# Editing a minibinder against a Methanobrevibacter DUF2124 protein

The target is a DUF2124 domain-containing protein from the archaeon Methanobrevibacter. Its binding site is assembled from helices, strands and loops, and presents a mix of aliphatic, aromatic and charged side chains along with exposed backbone.

Target sequence: MEDVSEFKGINGQLVSFKNEVEGADKITFIGSPGVCTPFAELLSYAVRNKENHFIPLLDIDDAHQFEFKPYGMVLKDEVSNPRDADVVVLLGGLTMPKYEVAFDDLNALIGDVLKEDGKIVGVCFMDMFAKAGWLDKVDFDSVIDASILGVVKK

The starting design is a helical minibinder of 94 residues that faces the site mainly with helices 2 and 4.

Starting sequence: GLEEVLRELARIFERAREGLADAETPEELTEVFEALGISVFKLLRKYDLTPEERREVAREYERRIVEIVEASPEYAEAFETASRELKGLVEIFQ

Modelled complex:
């Protein structure tokens, strides 16, 4: 993968995300339930007109849909159907070693969730997918990587 | 009210401490603090607090942050990094 654009801070990350999922109607996030959930809430808020679901880790049967509130997105209590997604979003916290995510299991999950011709989008900070070796194991269409190195002081 | 906000704030910090205990890299530490900041920002939007109540929550937030970052230079660095990345978060909801 190669860098194709630059952005700055959380605002820039959200604008980039909106652009990457512009054509999608249904988005399913996959991430850790503790660390990734606030990011998924923020990302889904930016595209709150779309159908947004969250799968904790690899547990497709425990998916929940985001519901809009004026203060931010919240997960509904009901389990939802995250399948037939136009975009699957993988969140960087998923790479933490404690979760021991096996690539075969992850790719099988993506195959169950994502529509044919759907997109895989990664969202992370500080090169987490690259550092964890995920770029060679997951067929990302794009990765939105927020970096602190965007500003050079003179 | 204020009492409920302070209880939710405490739960947010409890989750953050769990995330910090699990984190093994500067990137993971930064992500925990970013998640903390987003959660606190959402909390403050959820409740219709008076300016005085907002200042009280801000003081409690600062007290809890100082307690955490004094434990480790790595935590302090990750917090500073997360704070820079979250600059402009208010504008997203405007």
């Amino acid at each position: 993968m190669e860098d194709v654009s630059e952005f700055k801070g959380i605002n820039g990350q959200l604008v980039s995300f909106k652009n990457e999922v512009e054509g999608a109607d249904k988005i399913t996030f996959i991430g850790s339930p503790g660390v990734c959930t606030p990011f998924a809430e923020l990302l889904s808020y930016a595209v709150r007109n779309k159908e947004n679901h969250f799968i904790p880790l690899l547990d497709i049967d425990d998916a929940h849909q985001f519901e809009f509130k004026p203060y931010g997105m919240v997960l509904k209590d009901e389990v939802s159907n995250p399948r037939d997604a136009d975009v699957v979003v993988l969140l960087g916290g998923l790479t933490m070693p404690k979760y021991e995510v096996a690539f075969d299991d992850l790719n099988a999950l993506i195959g169950d969730v994502l529509k044919e011709d759907g997109k895989i989008v990664g969202v992370c900070f500080m090169d987490m997918f690259a550092k964890a070796g995920w770029l060679d194991k997951v067929d990302f269409d794009s990765v939105i990587d927020a970096s602190i190195l965007g500003v050079v002081k003179k | 009210g204020l009492e409920e906000v302070l209880r939710e704030l405490a739960r947010i910090f409890e989750r953050a401490r769990e995330g910090l205990a699990d984190a093994e890299t500067p990137e993971e530490l930064t992500e925990v603090f970013e998640a903390l900041g987003i959660s606190v920002f959402k909390l403050l939007r959820k409740y219709d607090l008076t300016p005085e109540e907002r200042r009280e929550v801000a003081r409690e937030y600062e007290r809890r942050i100082v307690e955490i970052v004094e434990a480790s230079p790595e935590y302090a660095e990750a917090f500073e990094t997360a704070s820079r990345e979250l600059k402009g978060l208010v504008e997203i909801f405007q």

All structures and binding effects here come from computation, not from measurement. Each trial makes one edit to the best design so far, called the reference, which at first is the starting design.

## Trial 1: E27L

With E27L, in helix 2, predicted affinity falls sharply. The binder's Glu27 lies against target Met126, Met128 and Lys131, forming a salt bridge with the lysine. Leucine still meets the methionines but loses Lys131.

Other binder residues let go too: Asp22 of target Lys98, Thr30 of target Met126, and Glu31 of its hydrogen bond to the target's Gly93 backbone. The charge pair may therefore hold this whole region in place. Glu27 stays.

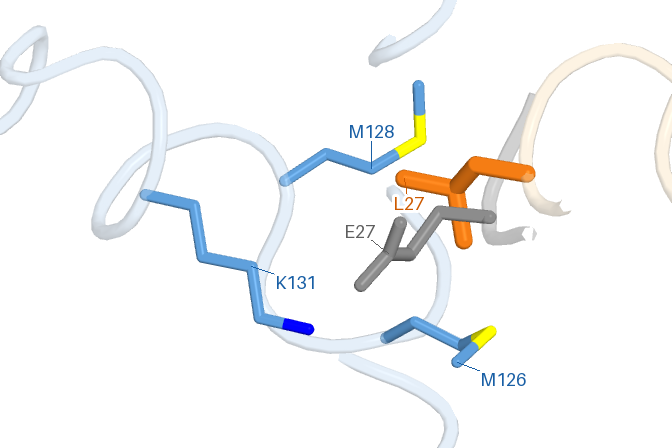
E27L beside target Met126, Met128 and Lys131, with the old side chain in gray, the new one in orange and target residues in blue. Throughout, dashed lines are the polar contacts of just the one model drawn; the text counts only contacts that most of the models share.

## Trial 2: L89F

Computed binding goes down with L89F, in helix 4. Leucine and phenylalanine both touch target Ile10 and Leu42, but with the ring present, the binder's Ile92 loses contact with Ile10. The bulkier, stiffer side chain probably disturbs the packing around it, and the reference keeps Leu89.

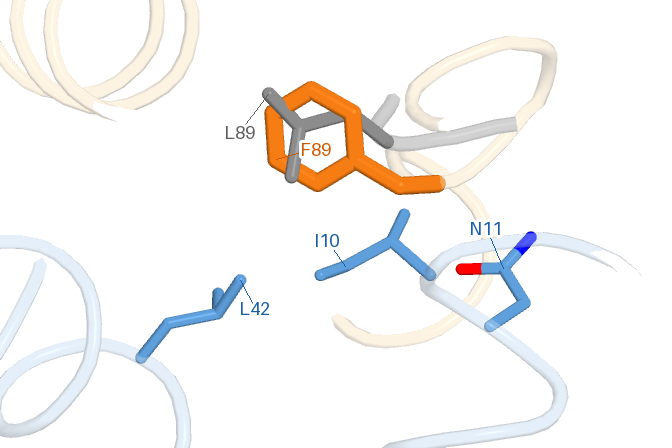
L89F with target Ile10, Asn11 and Leu42.

## Trial 3: E31M

E31M, in helix 2, brings a predicted gain. The binder's Glu31 donates little nonpolar surface to its neighbors, target Val35, Phe39 and Met128, though it hydrogen-bonds to the backbone of target Gly93. Methionine gives up that bond, stays in contact with all of these residues and also reaches target Met96.

Burying a carboxylate among greasy groups is costly, so a flexible, uncharged chain likely suits this pocket better. The E31M design becomes the reference.

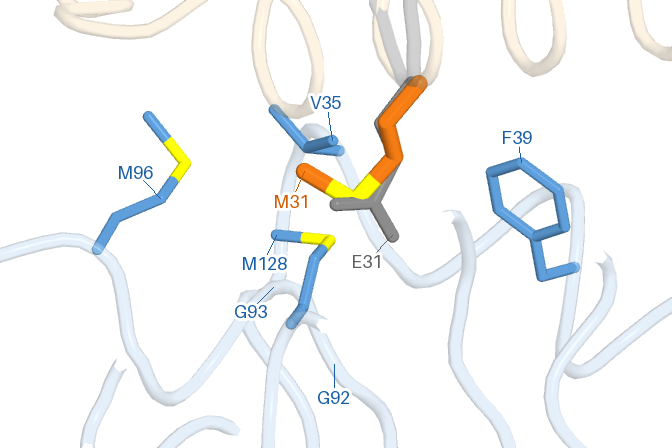
E31M among target Val35, Phe39, Gly93, Met96 and Met128.

## Trial 4: A35L

A turn further along helix 2, A35L causes a large predicted loss. The binder's Ala35 rests against target Pro38 and Phe39. The leucine variant cannot be placed reliably on the target, so there are no new contacts to compare. A plausible reading is that the helix passes too close here to fit much more than a methyl group. Ala35 is retained.

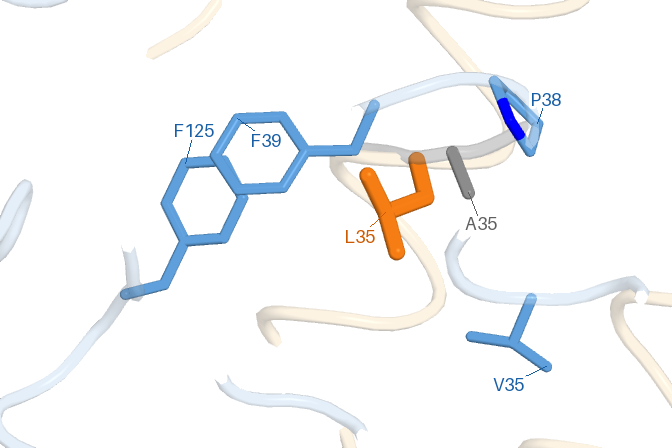
A35L with target Val35, Pro38, Phe39 and Phe125.

## Trial 5: E34M

Predicted affinity increases with E34M, also in helix 2. The old and new side chains have the same partners, target Phe39 and Phe125, so the difference presumably lies in the chemistry. The faces of aromatic rings offer a negative charge little in return for the water it sheds, while methionine's polarizable sulfur sits well against them. E34M joins E31M in the reference.

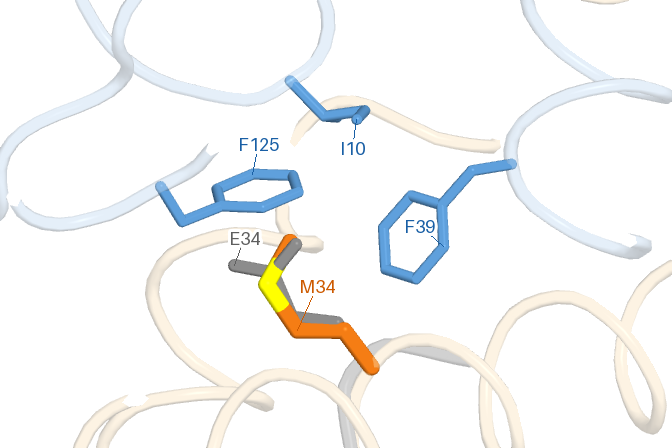
E34M near target Ile10, Phe39 and Phe125.

## Trial 6: I92V

I92V, in helix 4, leaves computed binding about the same. The binder's Ile92 touches target Ile10, Asn11, Leu14 and Leu42, whereas the shorter valine reaches only Leu14. The contacts do not explain why this costs so little. With no gain to show, the edit is not carried forward.

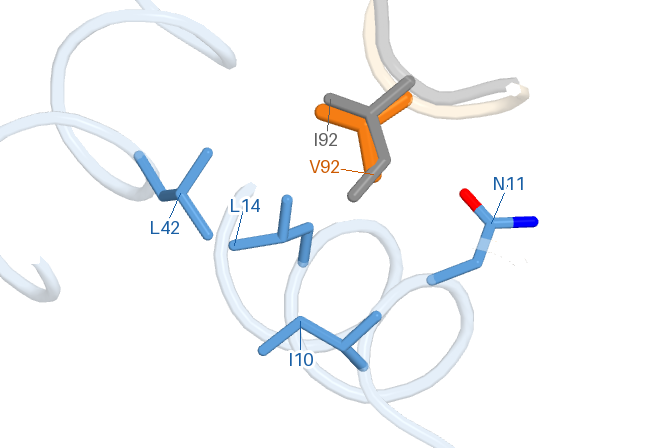
I92V with target Ile10, Asn11, Leu14 and Leu42.

## Trial 7: P26E

Predicted affinity holds steady with P26E, near the start of helix 2. The binder's Pro26 has no lasting contact with the target. Glutamate reaches target Met126, and the neighboring binder Glu27 picks up target Met128. These contacts may be too exposed to add much, and Pro26 stays.

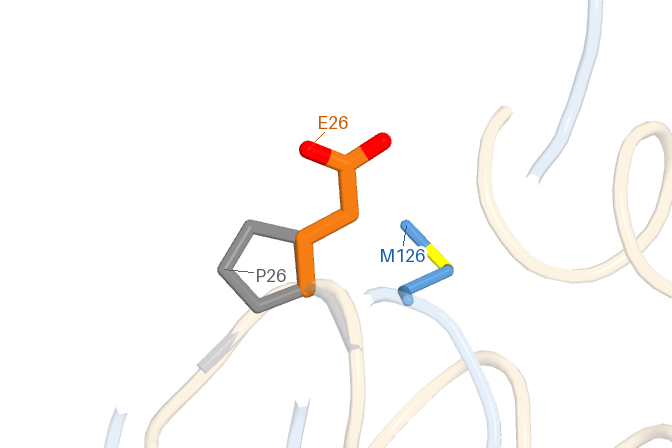
P26E next to target Met126.

## Trial 8: K87E

Reversing a charge on helix 4 with K87E has no clear effect on computed binding. Lysine makes no stable contact with the target, and glutamate only grazes target Ile10. The position seems to lie too far outside the interface for its charge to count. The reference is unchanged.

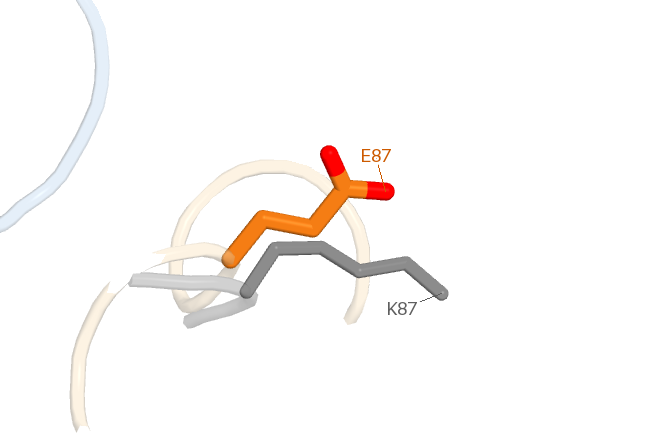
K87E, with no target residue near enough to draw.

## Trial 9: Q94N

Q94N shortens the binder's last residue, and predicted affinity hardly moves. Neither amide side chain settles against the target from this terminal loop, which probably explains the indifference. Gln94 remains.

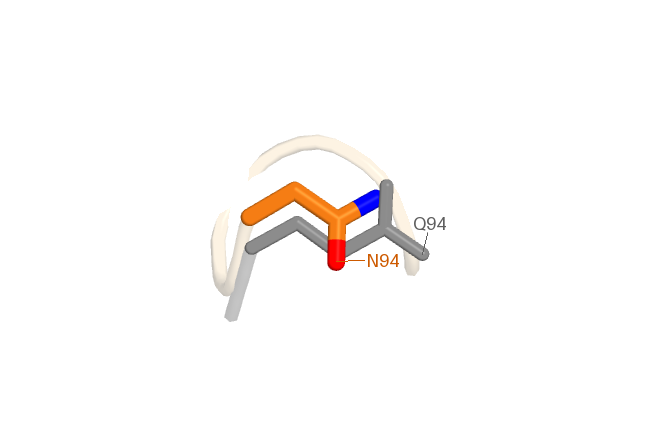
Q94N, with no target residue within drawing range.

## Trial 10: E24I

There is neither a predicted gain nor a loss from E24I, in the loop between helices 1 and 2. Isoleucine lies against target Pro97 as glutamate does, and the binder's Glu27 gains contact with target Met128. A nonpolar residue may offer little at a rim position where glutamate can stay hydrated. The edit is set aside.

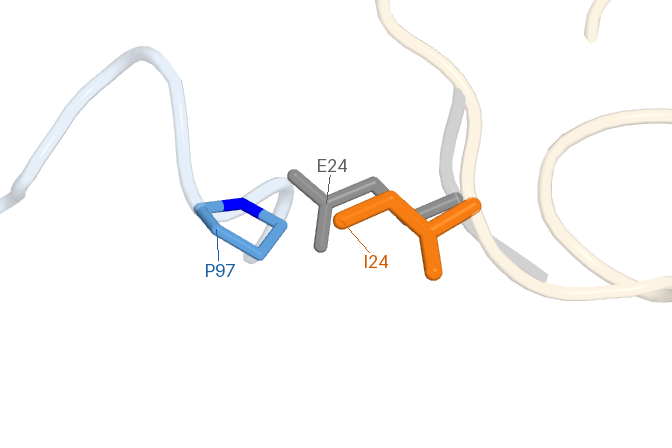
E24I beside target Pro97.

## Trial 11: A71E

Computed binding stays level with A71E. This position is on helix 3, and neither alanine nor glutamate engages the target, so the added charge likely has nothing there to attract or repel. The reference keeps Ala71.

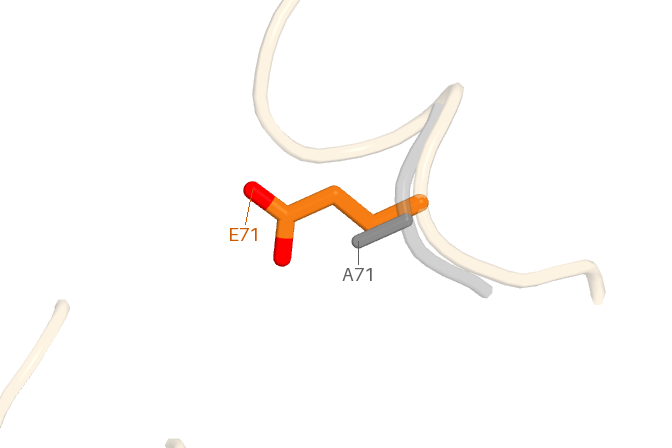
A71E, with no target residue close enough to appear.

## Trial 12: E85K

After E85K, in helix 4, predicted affinity is essentially unchanged. The binder's Glu85 touches target Ile148 and shares a backbone-to-backbone hydrogen bond with target Ile10. Lysine preserves that bond, trades Ile148 for target Met126, and hydrogen-bonds to the backbone of target Ala146 and Ser147.

Meanwhile, the binder's Leu86 loses touch with target Ile10. The gains and losses may cancel, or the new bonds may be worth little more than bonds to water. Glu85 stays.

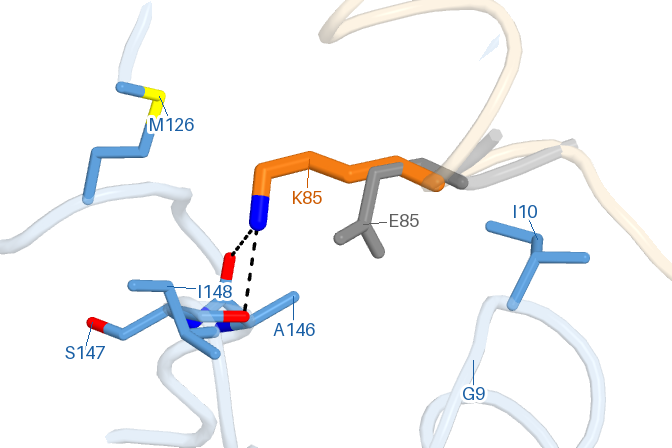
E85K with target Ile10, Met126, Ala146, Ser147 and Ile148.

## Trial 13: E28M

E28M, in helix 2, makes little difference to computed binding. The binder's Glu28 touches target Met96, and methionine adds target Pro97 and Met128. Binder Glu27 also meets target Met128, and binder Val32 meets target Val35. Why this broader contact brings no benefit is unclear, and the edit is not adopted.

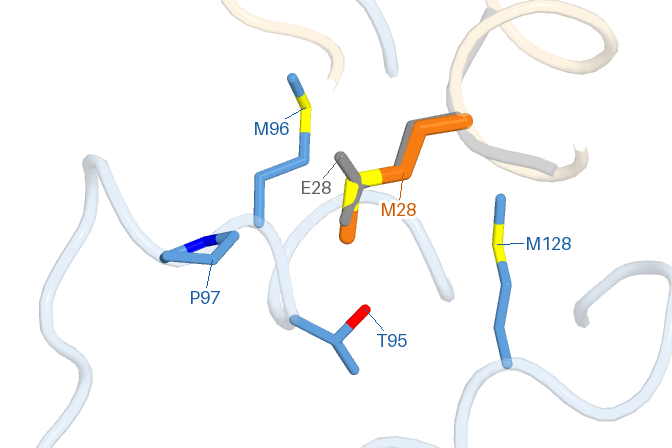
E28M near target Thr95, Met96, Pro97 and Met128.

## Trial 14: T30I

Predicted affinity remains about where it was with T30I, in helix 2. The binder's Thr30 sits against target Met126, which isoleucine merely brushes. The extra hydrocarbon apparently finds no pocket to fill, and Thr30 is kept.

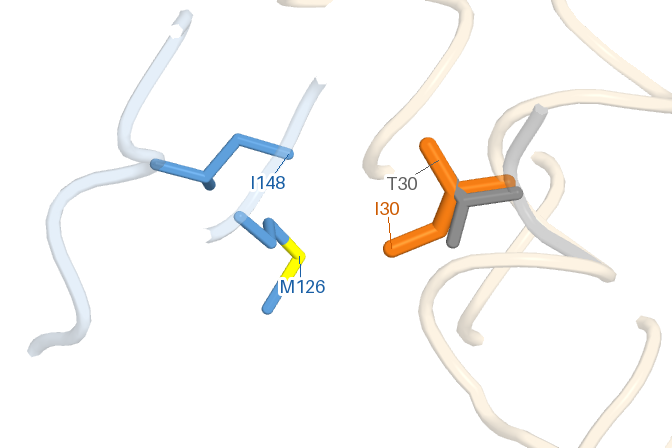
T30I with target Met126 and Ile148.

## Trial 15: I38M

With I38M, in the middle of helix 2, predicted affinity decreases. Both side chains contact target Pro38, Phe39 and Leu42. Elsewhere, binder Glu27 gains target Met128, but binder Ala35 loses target Phe39. The compact, branched isoleucine may seat the helix more snugly than the longer, more flexible methionine. The binder's Ile38 stays.

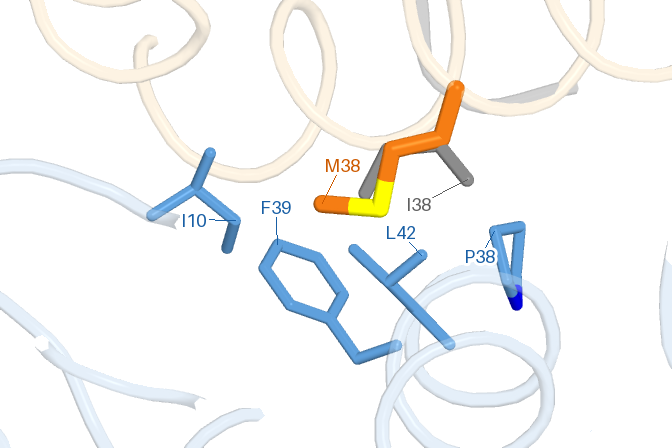
I38M among target Ile10, Pro38, Phe39 and Leu42.

## Trial 16: E85R

E85R, in helix 4, leaves computed binding on a par with the reference. Arginine keeps glutamate's contact with target Ile148, adds target Met126 and hydrogen-bonds to the backbone of target Ala146. The backbone bond to target Ile10 disappears, as does binder Leu86's contact with that residue.

Glutamate, lysine and arginine fare alike here, suggesting that a long side chain of either charge will serve. The reference retains Glu85.

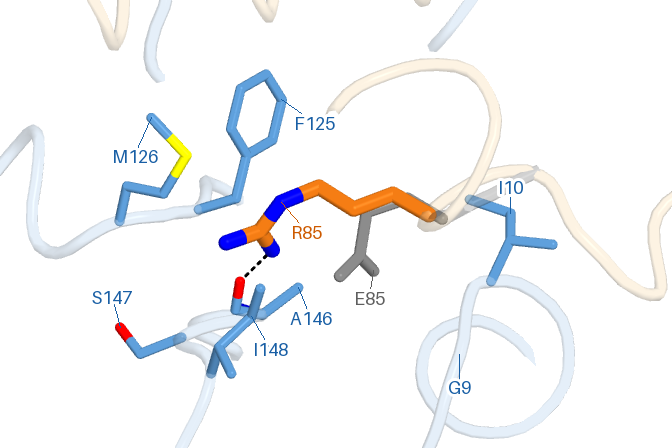
E85R with target Ile10, Met126, Ala146 and Ile148.

## The final design

The best design carries E31M and E34M, which together give a large predicted gain over the start. Its interface is modelled with confidence, though whether it really binds is unknown.

Final sequence: GLEEVLRELARIFERAREGLADAETPEELTMVFMALGISVFKLLRKYDLTPEERREVAREYERRIVEIVEASPEYAEAFETASRELKGLVEIFQ

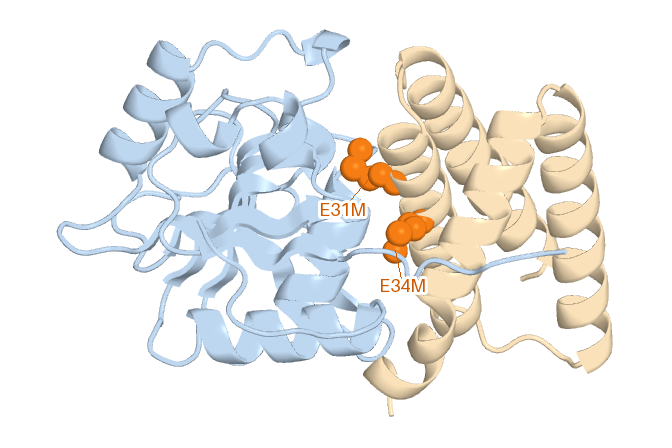
The whole final complex, with the target in pale blue, the binder in pale orange and the side chains changed by E31M and E34M as orange spheres.

## What this target wants from a binder

The predictions favor a nonpolar face on helix 2, laid over the patch around target Phe39. Methionine is preferred to glutamate at binder position 31, among target Val35, Met96 and Met128, and at position 34, against target Phe39 and Phe125. Shape appears to matter alongside chemistry: the favored binder has a small Ala35, a branched Ile38 and, on helix 4, an aliphatic Leu89 beside target Leu42.

At the edge of the patch, the predictions favor keeping binder Glu27 paired with target Lys131. The modelled interface also includes a salt bridge from binder Lys42 to target Glu41, hydrogen bonds from binder Arg45 to the backbone of target Pro70 and Tyr71, and binder Phe93 against target Leu42 and Tyr45, although no trial tests these.

The edits to avoid are those that remove the binder's acid at position 27 or put bulkier or longer side chains at 35, 38 and 89. Extra contacts from positions 26, 28 and 85 leave predicted affinity about the same. The predicted gains come from replacing charges that face the target's hydrophobic core.